Target, an HxlR-family transcriptional regulator from Bacteroidota: MTTQENDILIECPKEYLLKLLTGKWKPCIFRYATQGPVRFGQMVKLLPEATRQGLTNALRELEESDILERRVIKLKPLHVEYHLTELGLEFIPIFKAIEALNLLPVRKNQPLHS

Starting design, a 70-residue minibinder: SPSGLSPEEKEALVEELGPSFEKILRILERRALKKMKNKKEKKKAEKRYRKLRKKRLKEFKEFIRSLLNN

Co-folded model of the target and the binder:
Amino acid sequence: MTTQENDILIECPKEYLLKLLTGKWKPCIFRYATQGPVRFGQMVKLLPEATRQGLTNALRELEESDILERRVIKLKPLHVEYHLTELGLEFIPIFKAIEALNLLPVRKNQPLHS
Amino acid sequence: SPSGLSPEEKEALVEELGPSFEKILRILERRALKKMKNKKEKKKAEKRYRKLRKKRLKEFKEFIRSLLNN
């Protein structure tokens, strides 16, 4: 089996965008991440409707897709931040355009910005 | 839902987002190439990725136009 089929699986950026935009909490987390590094505890406070498991899953998915990078800042007490990656930064203009035109396919959450 | 943008504004937005999408494609290409061990395999993939990038950029622009015209 050659690696060429994996090469052709350069992830279609349209599918990447849809995954980012259609996850239950991922769009909100991404939006906060455009303003600076985010922490789990911060997301719990800012997204009180989300379960802890839901936020954990969303952060893991953003990390696995290389949109966010998990950084351990210190161990005692444990301080972990999630930062936008090079890839994540390049999605910002596209995300903002879609958000401004009210084209988010999953949730059009008005309270965070209007 | 309709964007309310003029045809000129719609095309300006497509042109504005194109470079961002192309940078995304180049990052993904770089990641895929980094995983390859064979120099001949890398050169072959680079040629394929250039063709694929052009195709994906056209597809992205059509996708954005479709969103703006709904």

The structures discussed here, and the direction of every change in binding, come from computation and have not been confirmed by measurement.

## Proline 2 to alanine

What does changing proline 2 to alanine do to the binder's predicted affinity for the target? Each variant is compared with its parent, the best design so far, which here is the starting design. Pro2 sits in the loop before the binder's first helix and makes no lasting contact with the target.

Nothing meaningful, by prediction: affinity holds steady, and the parent stays as it is. Ala2 now rests against the target's Leu103. Both are nonpolar, so the contact is a natural one, but a small side chain at the edge probably adds little.

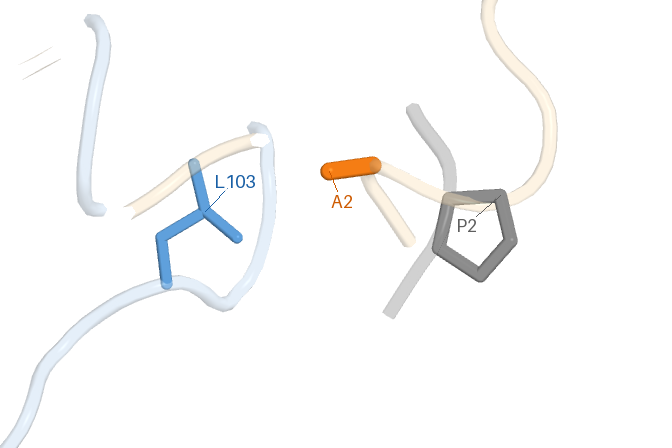
Proline 2 to alanine, with the old side chain in gray, the new one in orange and the target's Leu103 in blue. Dashes in these pictures mark polar contacts in a single prediction; the text goes by what most predictions agree on, which may be fewer bonds.

## Leucine 28 to phenylalanine, tyrosine 49 to leucine

Is a variant with leucine 28 changed to phenylalanine and tyrosine 49 to leucine predicted to bind the target less well than the parent? Leu28, on helix 1, lies against the target's Ile10 and Leu87. Tyr49, on helix 2, also covers Ile10.

No, it is predicted to bind about as well, so the parent is kept. Phe28 gives up Ile10 but reaches the target's Glu11, Pro13, Tyr16 and Leu87, while Leu49 holds on to Ile10. One nonpolar surface has largely been exchanged for another, which may be why so little changes.

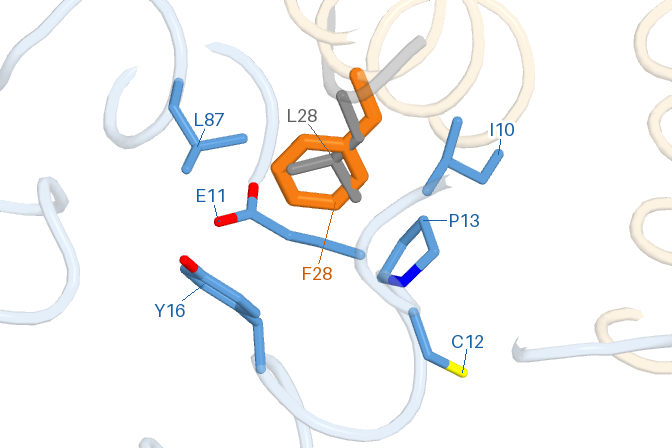
Leucine 28 to phenylalanine, beside the target's Ile10, Glu11, Cys12, Pro13, Tyr16 and Leu87.

## Alanine at 2 again, with changes at 16, 59 and 63

With respect to the target, is this variant predicted to improve on the parent: proline 2 to alanine, glutamate 16 to tyrosine, glutamate 59 to aspartate and phenylalanine 63 to leucine? Before the changes, only Phe63, on helix 2, has a steady target contact, with Lys14. Pro2 in the loop, Glu16 on helix 1 and Glu59 on helix 2 have none.

Yes, an improvement is predicted, and this variant becomes the parent. Leu63 still covers Lys14. The other three make only light contacts: Ala2 with the target's Leu101 and Leu103, Tyr16 with Pro93, and Asp59 with Pro13. Tyrosine's ring plausibly suits a proline better than a charged glutamate does. Alanine 2 alone made no real difference, but the other three changes are not separated here, so the credit stays shared.

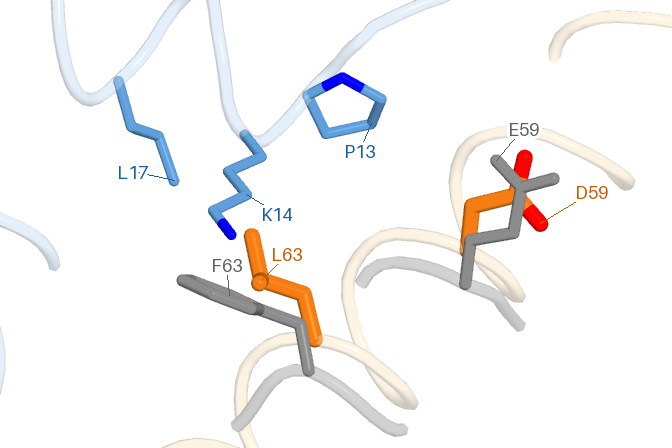
Phenylalanine 63 to leucine and glutamate 59 to aspartate, near the target's Pro13, Lys14 and Leu17.

## Changes at 2, 23, 48 and 70

What do alanine 2 to glycine, lysine 23 to glutamate, arginine 48 to serine and asparagine 70 to phenylalanine do together to the binder's predicted affinity? Lys23, on helix 1, lies against the target's Glu90. Ala2 grazes Leu101 and Leu103, Arg48 on helix 2 grazes Asp7, and Asn70, at the tail, touches nothing steadily.

They are predicted to lower it, and by a large margin, so the parent stays. Gly2, Ser48 and Phe70 have no steady target contact, and the binder shifts in its modelled position. Glu23 still meets Glu90 and now sits near Glu86 as well. Negative charge facing negative charge is a likely part of the trouble, though four changes arrive together.

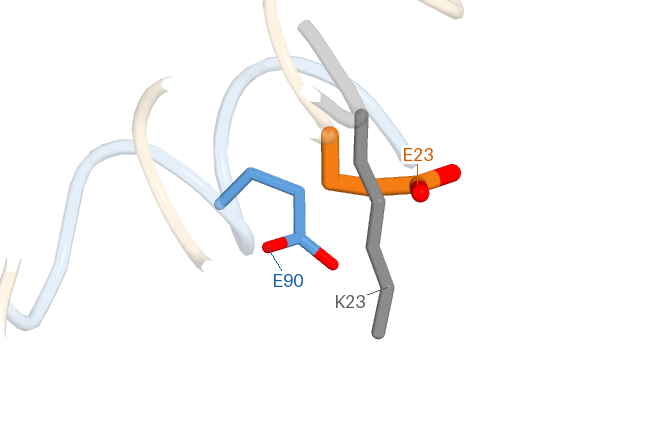
Lysine 23 to glutamate, facing the target's Glu90.

## Leucine 17 to glutamate

Is the leucine 17 to glutamate variant predicted to bind the target less well than the parent? Leu17 is on helix 1, where it nestles against the target's Pro93, Ile94 and Ala97.

Yes, far less well, according to the prediction, and the parent is unchanged. The model no longer places the binder reliably, so no new contacts can be read. This is a single change, which makes the inference cleaner: a charged side chain probably pays too much to sit in a nonpolar patch.

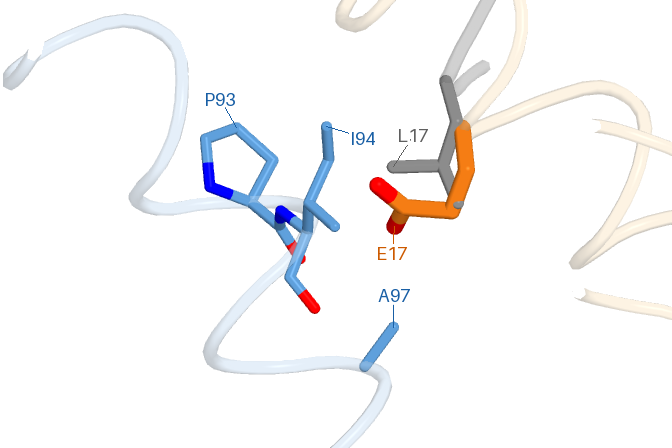
Leucine 17 to glutamate, at the target's Pro93, Ile94 and Ala97.

## Changes at 23, 24, 30 and 35

With respect to the target, is the variant with lysine 23 to histidine, isoleucine 24 to leucine, arginine 30 to glutamate and lysine 35 to glutamate predicted to beat the parent? All four positions are on helix 1. Lys23 meets the target's Glu90, Ile24 covers Leu87, Glu90 and Phe91, and Arg30 forms a salt bridge with Glu86. Lys35 has no steady contact.

No, it is predicted to be a large step backward, and the parent remains. The binder's placement becomes uncertain, so the new side chains cannot be assigned partners. Replacing Arg30 with glutamate would set a negative charge where a positive one had been paired with Glu86, a likely contributor among the four.

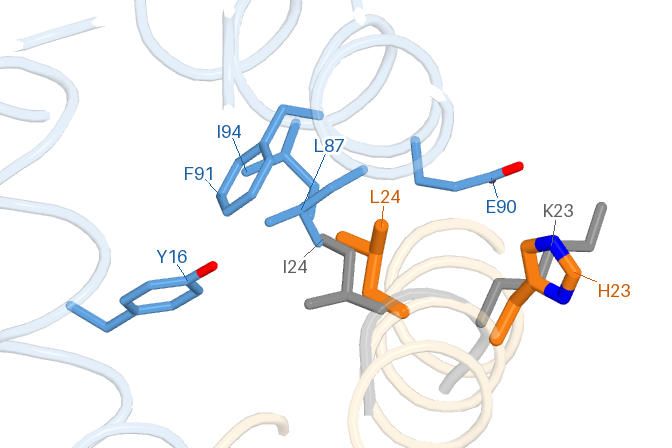
Isoleucine 24 to leucine and lysine 23 to histidine, with the variant laid onto the earlier design's pose, near the target's Tyr16, Leu87, Glu90, Phe91 and Ile94.

## Changes at 1, 20, 24 and 27

What happens to the binder's predicted affinity when serine 1 becomes alanine, serine 20 glycine, isoleucine 24 valine and isoleucine 27 valine? Ser1, in the loop, uses its backbone to hydrogen-bond with the backbone of the target's Leu101. On helix 1, Ser20 touches Pro93 and Ile94, Ile24 covers Leu87, Glu90 and Phe91, and Ile27 lies against Glu86.

It is predicted to fall sharply, and the parent stays. Once more the model finds no dependable placement. Every replacement is smaller than what it replaces, so the helix may simply fill its space less well, but no single change can be blamed.

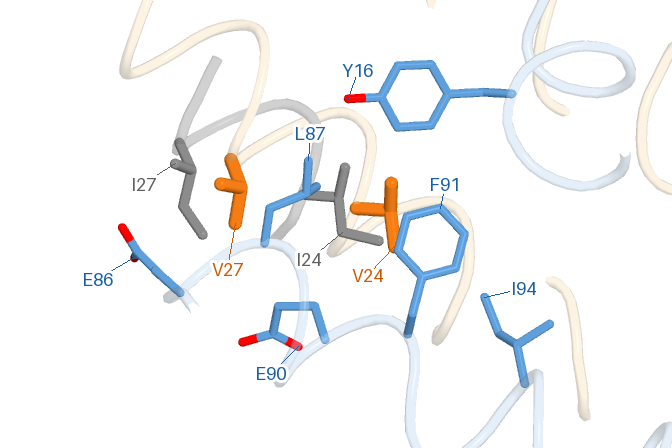
Isoleucine 24 to valine and isoleucine 27 to valine, near the target's Tyr16, Glu86, Leu87, Glu90, Phe91 and Ile94.

## Isoleucine 24 to methionine

Is changing isoleucine 24 to methionine, and nothing else, predicted to make the binder hold the target less well than the parent does? Ile24 faces the target's Leu87, Glu90 and Phe91 from helix 1.

Yes, weaker binding is predicted, and the parent is kept. Yet Met24 retains all three neighbors and adds the target's Tyr16. The contacts alone do not explain the loss.

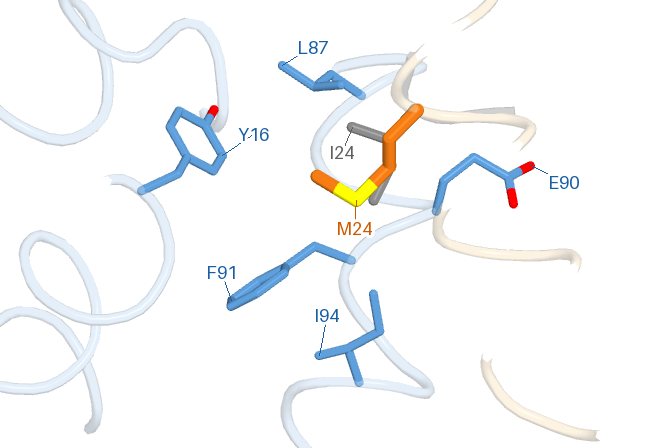
Isoleucine 24 to methionine, among the target's Tyr16, Leu87, Glu90, Phe91 and Ile94.

## Leucine 5 to phenylalanine

With respect to the target, is the leucine 5 to phenylalanine variant predicted to be an improvement on the parent? Leu5 lies in the loop ahead of helix 1, against the target's Leu101.

No, the prediction is a step backward, and the parent stands. Phe5 keeps the same partner, Leu101. The larger ring may fit less comfortably there, but the contact itself looks unchanged.

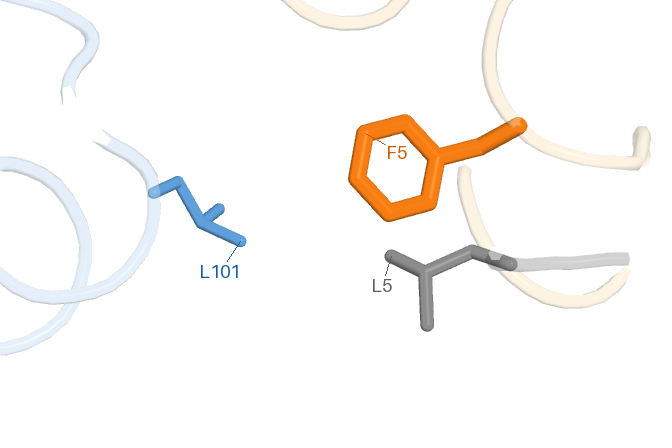
Leucine 5 to phenylalanine, with the old binder laid onto the new pose, at the target's Leu101.

## Leucine 17 to isoleucine, lysine 23 to proline

What do leucine 17 to isoleucine and lysine 23 to proline do to the binder's predicted affinity? Leu17 has its nonpolar patch of Pro93, Ile94 and Ala97 on the target, and Lys23 has Glu90. Both positions belong to helix 1.

Nothing meaningful is predicted, and the parent carries on. That is surprising: Ile17 keeps only Ala97, Pro23 still meets Glu90, and the binder's Leu5 loses Leu101. Proline also tends to disturb helices. Isoleucine at least preserves the nonpolar character of position 17, but the contacts do not account for the even result.

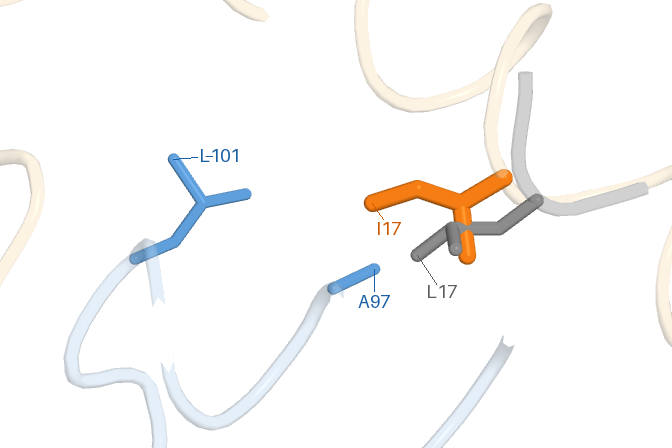
Leucine 17 to isoleucine, with the old binder laid onto the new pose, near the target's Ala97 and Leu101.

## Changes at 31, 56, 59 and 60

Is a variant with arginine 31 to alanine, arginine 56 to tyrosine, aspartate 59 to tyrosine and phenylalanine 60 to glutamate predicted to bind less well than the parent? Arg31, on helix 1, has a salt bridge with the target's Asp66. On helix 2, Arg56 covers Glu11 and Pro13 and its side chain hydrogen-bonds to the backbone of Ile10 and Glu11. Asp59 brushes Pro13, and Phe60 rests on Leu17 and Ile94.

Yes, much less well, by prediction, so the parent is retained. The modelled complex has no trustworthy arrangement from which to read new contacts. Among other losses, glutamate at 60 would bring charge to a nonpolar site, which probably hurts.

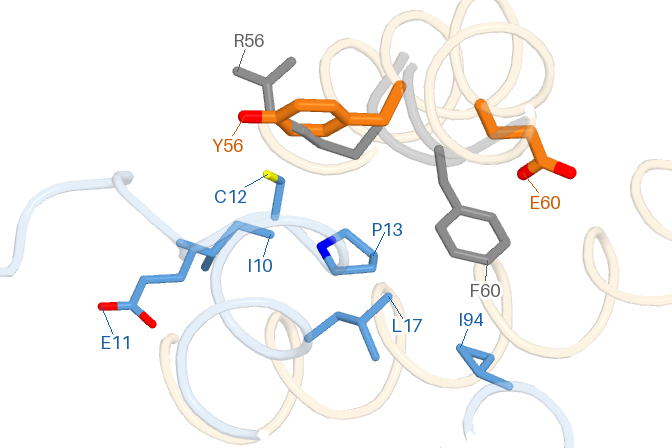
Arginine 56 to tyrosine and phenylalanine 60 to glutamate, near the target's Ile10, Glu11, Cys12, Pro13, Leu17 and Ile94.

## Changes at 25, 27, 56 and 60

With respect to the target, is an improvement predicted when leucine 25 becomes glutamate, isoleucine 27 tyrosine, arginine 56 tryptophan and phenylalanine 60 tryptophan? On helix 1, Leu25 covers the target's Ile10 and Ile27 lies on Glu86. On helix 2, Arg56 has its hydrogen bonds to the target's backbone, and Phe60 sits on Leu17 and Ile94.

No, a large step backward is predicted, and the parent stays. The binder moves. Glu25 now meets the target's Pro13, Tyr27 hydrogen-bonds to Asp66 and covers Glu86 and Leu87, and Trp56 lies on Ile10, Cys12 and Pro13. Trp60 has only a faint contact with Lys14. The binder's Tyr49 gains Ile10, and its Leu63 gains the target's Leu17 and Leu18. These gains evidently do not compensate in the prediction. Tryptophan cannot replace arginine's charge at 56, one plausible cost among several.

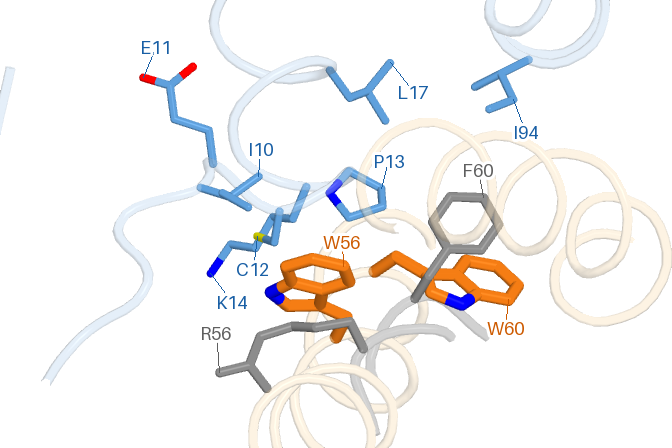
Arginine 56 to tryptophan and phenylalanine 60 to tryptophan, near the target's Ile10, Glu11, Cys12, Pro13, Lys14, Leu17 and Ile94.

## Isoleucine 24 to valine, leucine 68 to asparagine

What do isoleucine 24 to valine and leucine 68 to asparagine do to the binder's predicted affinity? Ile24 touches the target's Leu87, Glu90 and Phe91, while Leu68, near the end of helix 2, covers Leu103.

They are expected to lower it greatly, and the parent is unchanged. Val24 keeps all three contacts. Asn68 has none that lasts, and the binder's Phe60 loses Ile94. A polar asparagine is a poor match for a leucine, a likely part of the loss, though the pair is not separated.

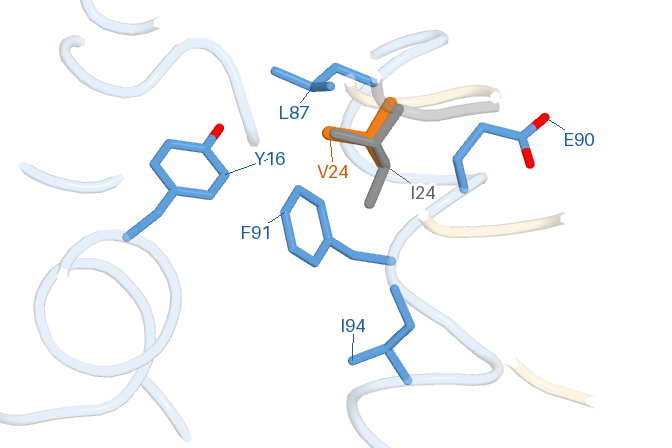
Isoleucine 24 to valine, near the target's Tyr16, Leu87, Glu90, Phe91 and Ile94.

## Leucine 13 to phenylalanine, serine 20 to threonine

Is the variant with leucine 13 changed to phenylalanine and serine 20 to threonine predicted to bind less well than the parent? Both residues are on helix 1. Leu13 lightly touches the target's Ala97 and Leu101, and Ser20 meets Pro93 and Ile94.

Yes, it is predicted to bind less well, so the parent remains. Phe13 presses more firmly on Ala97 and Leu101, and Thr20 keeps its partners. The binder's Phe21 and Leu25 reach Ile8, and Arg56 hydrogen-bonds to the backbone of Ile8. Only Leu5's contact with Leu101 disappears. On contacts alone, the weaker prediction is not explained.

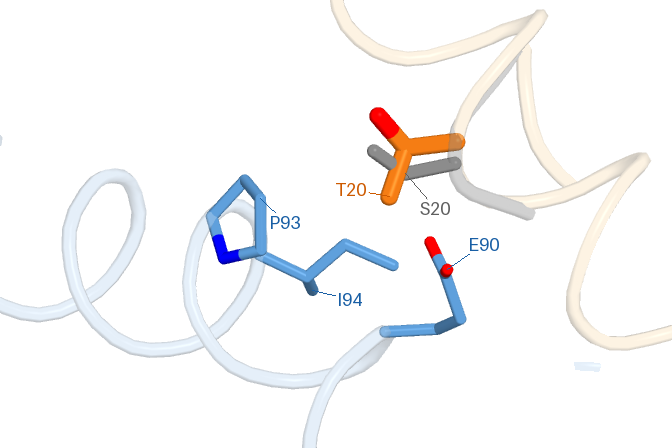
Serine 20 to threonine, near the target's Glu90, Pro93 and Ile94.

## Lysine 23 to arginine, leucine 28 to lysine

With respect to the target, is the variant with lysine 23 to arginine and leucine 28 to lysine predicted to improve on the parent? On helix 1, Lys23 lies against Glu90, and Leu28 has only passing contact with the target's Leu9 and Tyr16.

Yes, an improvement is predicted, and this variant is the new parent. Arg23 stays on Glu90 and now forms a salt bridge with it. Lys28 covers Tyr16 and Leu87, and the binder's Leu63 and Leu67 gain Pro13 and Leu104, respectively. The pairing of opposite charges at 23 likely helps, but the two changes are not tested apart.

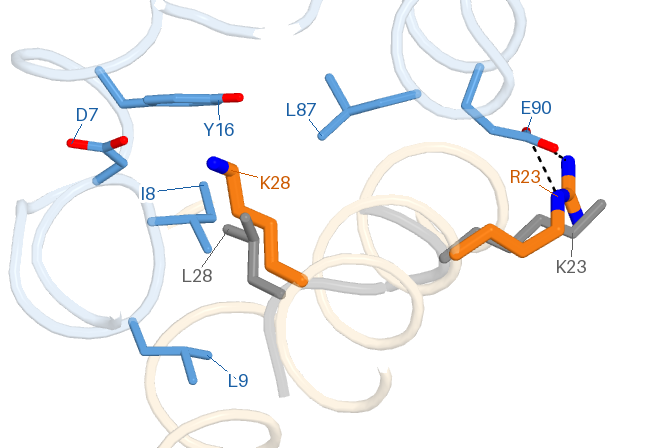
Leucine 28 to lysine and lysine 23 to arginine, near the target's Asp7, Ile8, Leu9, Tyr16, Leu87 and Glu90.

## Isoleucine 24 to methionine, in the new parent

What does isoleucine 24 to methionine do to predicted affinity now that positions 23 and 28 hold arginine and lysine? In this parent, Ile24 rests against the target's Leu87 and Glu90.

It is predicted to raise it, and Met24 joins the parent. The side chain now reaches Ile8, Tyr16, Leu87, Glu90 and Phe91. The binder's Leu25 gains Leu9, while Leu52 loses it. Methionine's longer chain plausibly allows the wider reach. The same change was predicted to be harmful before, so its value seems to depend on its surroundings, and the contacts do not show which neighbor matters.

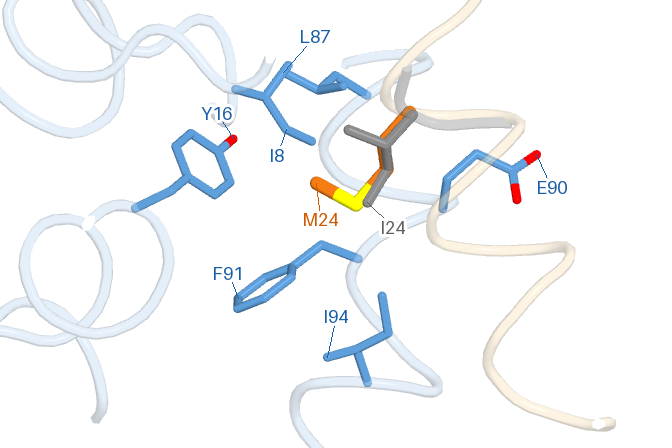
Isoleucine 24 to methionine, among the target's Ile8, Tyr16, Leu87, Glu90, Phe91 and Ile94.

## Changes at 16, 21, 24 and 27

Are tyrosine 16 to phenylalanine, phenylalanine 21 to isoleucine, methionine 24 to tryptophan and isoleucine 27 to lysine together predicted to leave the binder weaker than the parent? All are on helix 1. Tyr16 covers the target's Pro93; Phe21 covers Ile8, Pro13 and Ile94; Met24 has its five partners; and Ile27 lies on Glu86 and Leu87.

Yes, far weaker, by prediction, and the parent holds. The model cannot settle where the binder sits. Four contact residues change at once, so the cause cannot be assigned to any of them.

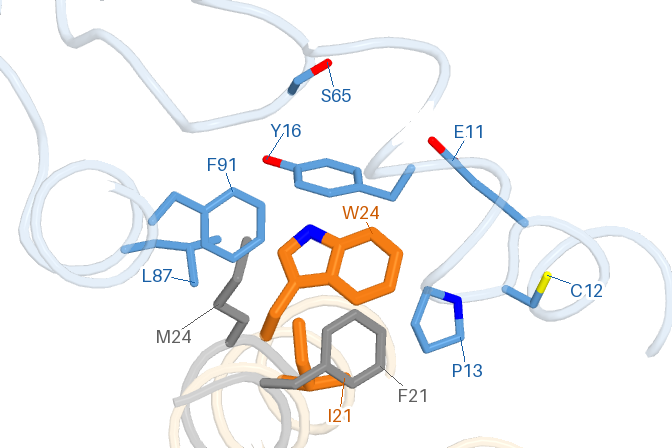
Methionine 24 to tryptophan and phenylalanine 21 to isoleucine, near the target's Glu11, Cys12, Pro13, Tyr16, Ser65, Leu87 and Phe91.

## Changes at 2, 13, 20 and 31

With respect to the target, is an improvement predicted for alanine 2 to leucine, leucine 13 to phenylalanine, serine 20 to glutamate and arginine 31 to asparagine? Ala2 and Leu13 lightly touch the target's Leu101, Ser20 covers Ile94, and Arg31 has its salt bridge with Asp66.

No, the prediction is far worse, and the parent stays. Leu2 gains Ala100 and Leu101, Phe13 covers Ala97, Met24 gains Ile94 and Ile27 gains Glu90. But Tyr16 and Leu17 lose Pro93, and Phe60 loses Ile94. Glu20 still touches Pro93 and Ile94 but sits near the like-charged Glu90, and Asn31 merely brushes Asp66. Unfavorable charge changes probably contribute, in shares that cannot be told apart.

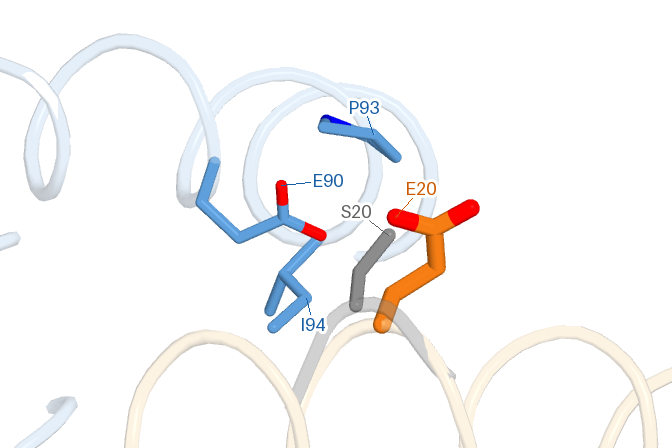
Serine 20 to glutamate, near the target's Glu90, Pro93 and Ile94.

## Tyrosine 49 to asparagine

What does tyrosine 49 to asparagine do to the binder's predicted affinity? Tyr49, on helix 2, lies against the target's Leu9.

Nothing meaningful is predicted, and the parent is kept. Asn49 only skims Leu9, though the binder's Leu52 now covers it. Phe21 and Met24 lose Ile8, and Leu25 loses Leu9. Leucine at 49 also came out roughly even, alongside a change at 28, so this position may simply matter little.

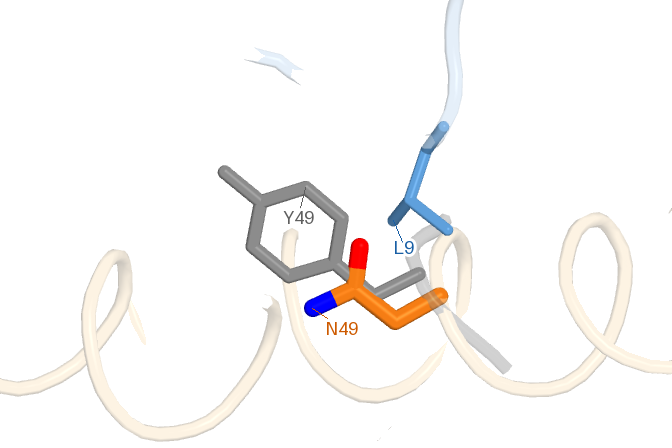
Tyrosine 49 to asparagine, at the target's Leu9.

## What this target wants from a binder

The best design is the parent with methionine at 24, predicted to bind far better than the start. It also carries Ala2, Tyr16, Arg23, Lys28, Asp59 and Leu63.

Final design: SASGLSPEEKEALVEYLGPSFERMLRIKERRALKKMKNKKEKKKAEKRYRKLRKKRLKDFKELIRSLLNN

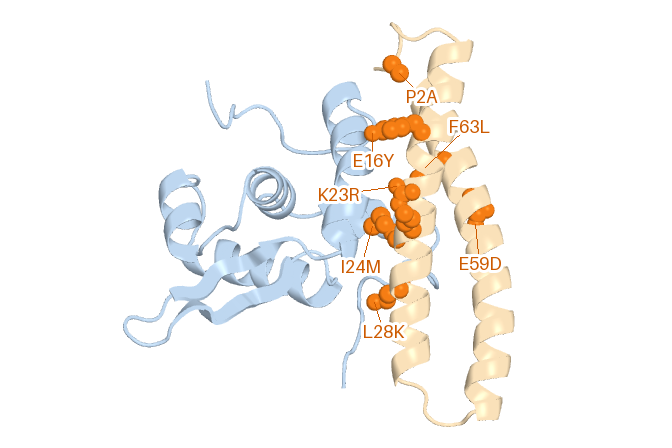
The whole final complex, with the target in pale blue, the binder in pale orange, and the side chains that differ from the start as orange spheres.

The predictions favor a helix 1 that is nonpolar where it meets the target's Pro93, Ile94 and Ala97. Position 17 is the clearest case: leucine serves well, isoleucine was tolerated alongside another change, and glutamate alone was predicted to be severely harmful. Phe21, Met24 and Ile27 extend this surface. Methionine at 24 is favored only with Arg23 and Lys28 in place, and valine there appeared only in variants predicted to be far worse.

Beside that surface, the target's acidic residues call for positive charge: Arg23 for Glu90, Arg30 for Glu86 and Arg31 for Asp66. Glutamate at 23 or 30 is best avoided, although each was tried only in a group, and proline at 23, paired with isoleucine at 17, came out even.

On helix 2, the predictions favor keeping Arg56, whose side chain hydrogen-bonds to the target's backbone, and the aromatic Phe60 against Pro13, Leu17 and Ile94. Changes at these two positions were tried only together, and both variants were predicted to be far worse. Leu68 belongs near Leu103, with the same caution about paired changes.

Leu5 is best left alone, since phenylalanine there was predicted to be worse. So is Ser20, because glycine, threonine and glutamate all appeared in combinations predicted to lose ground. Position 49 looks freer. Above all, promising changes deserve another test when their neighbors change, as position 24 shows.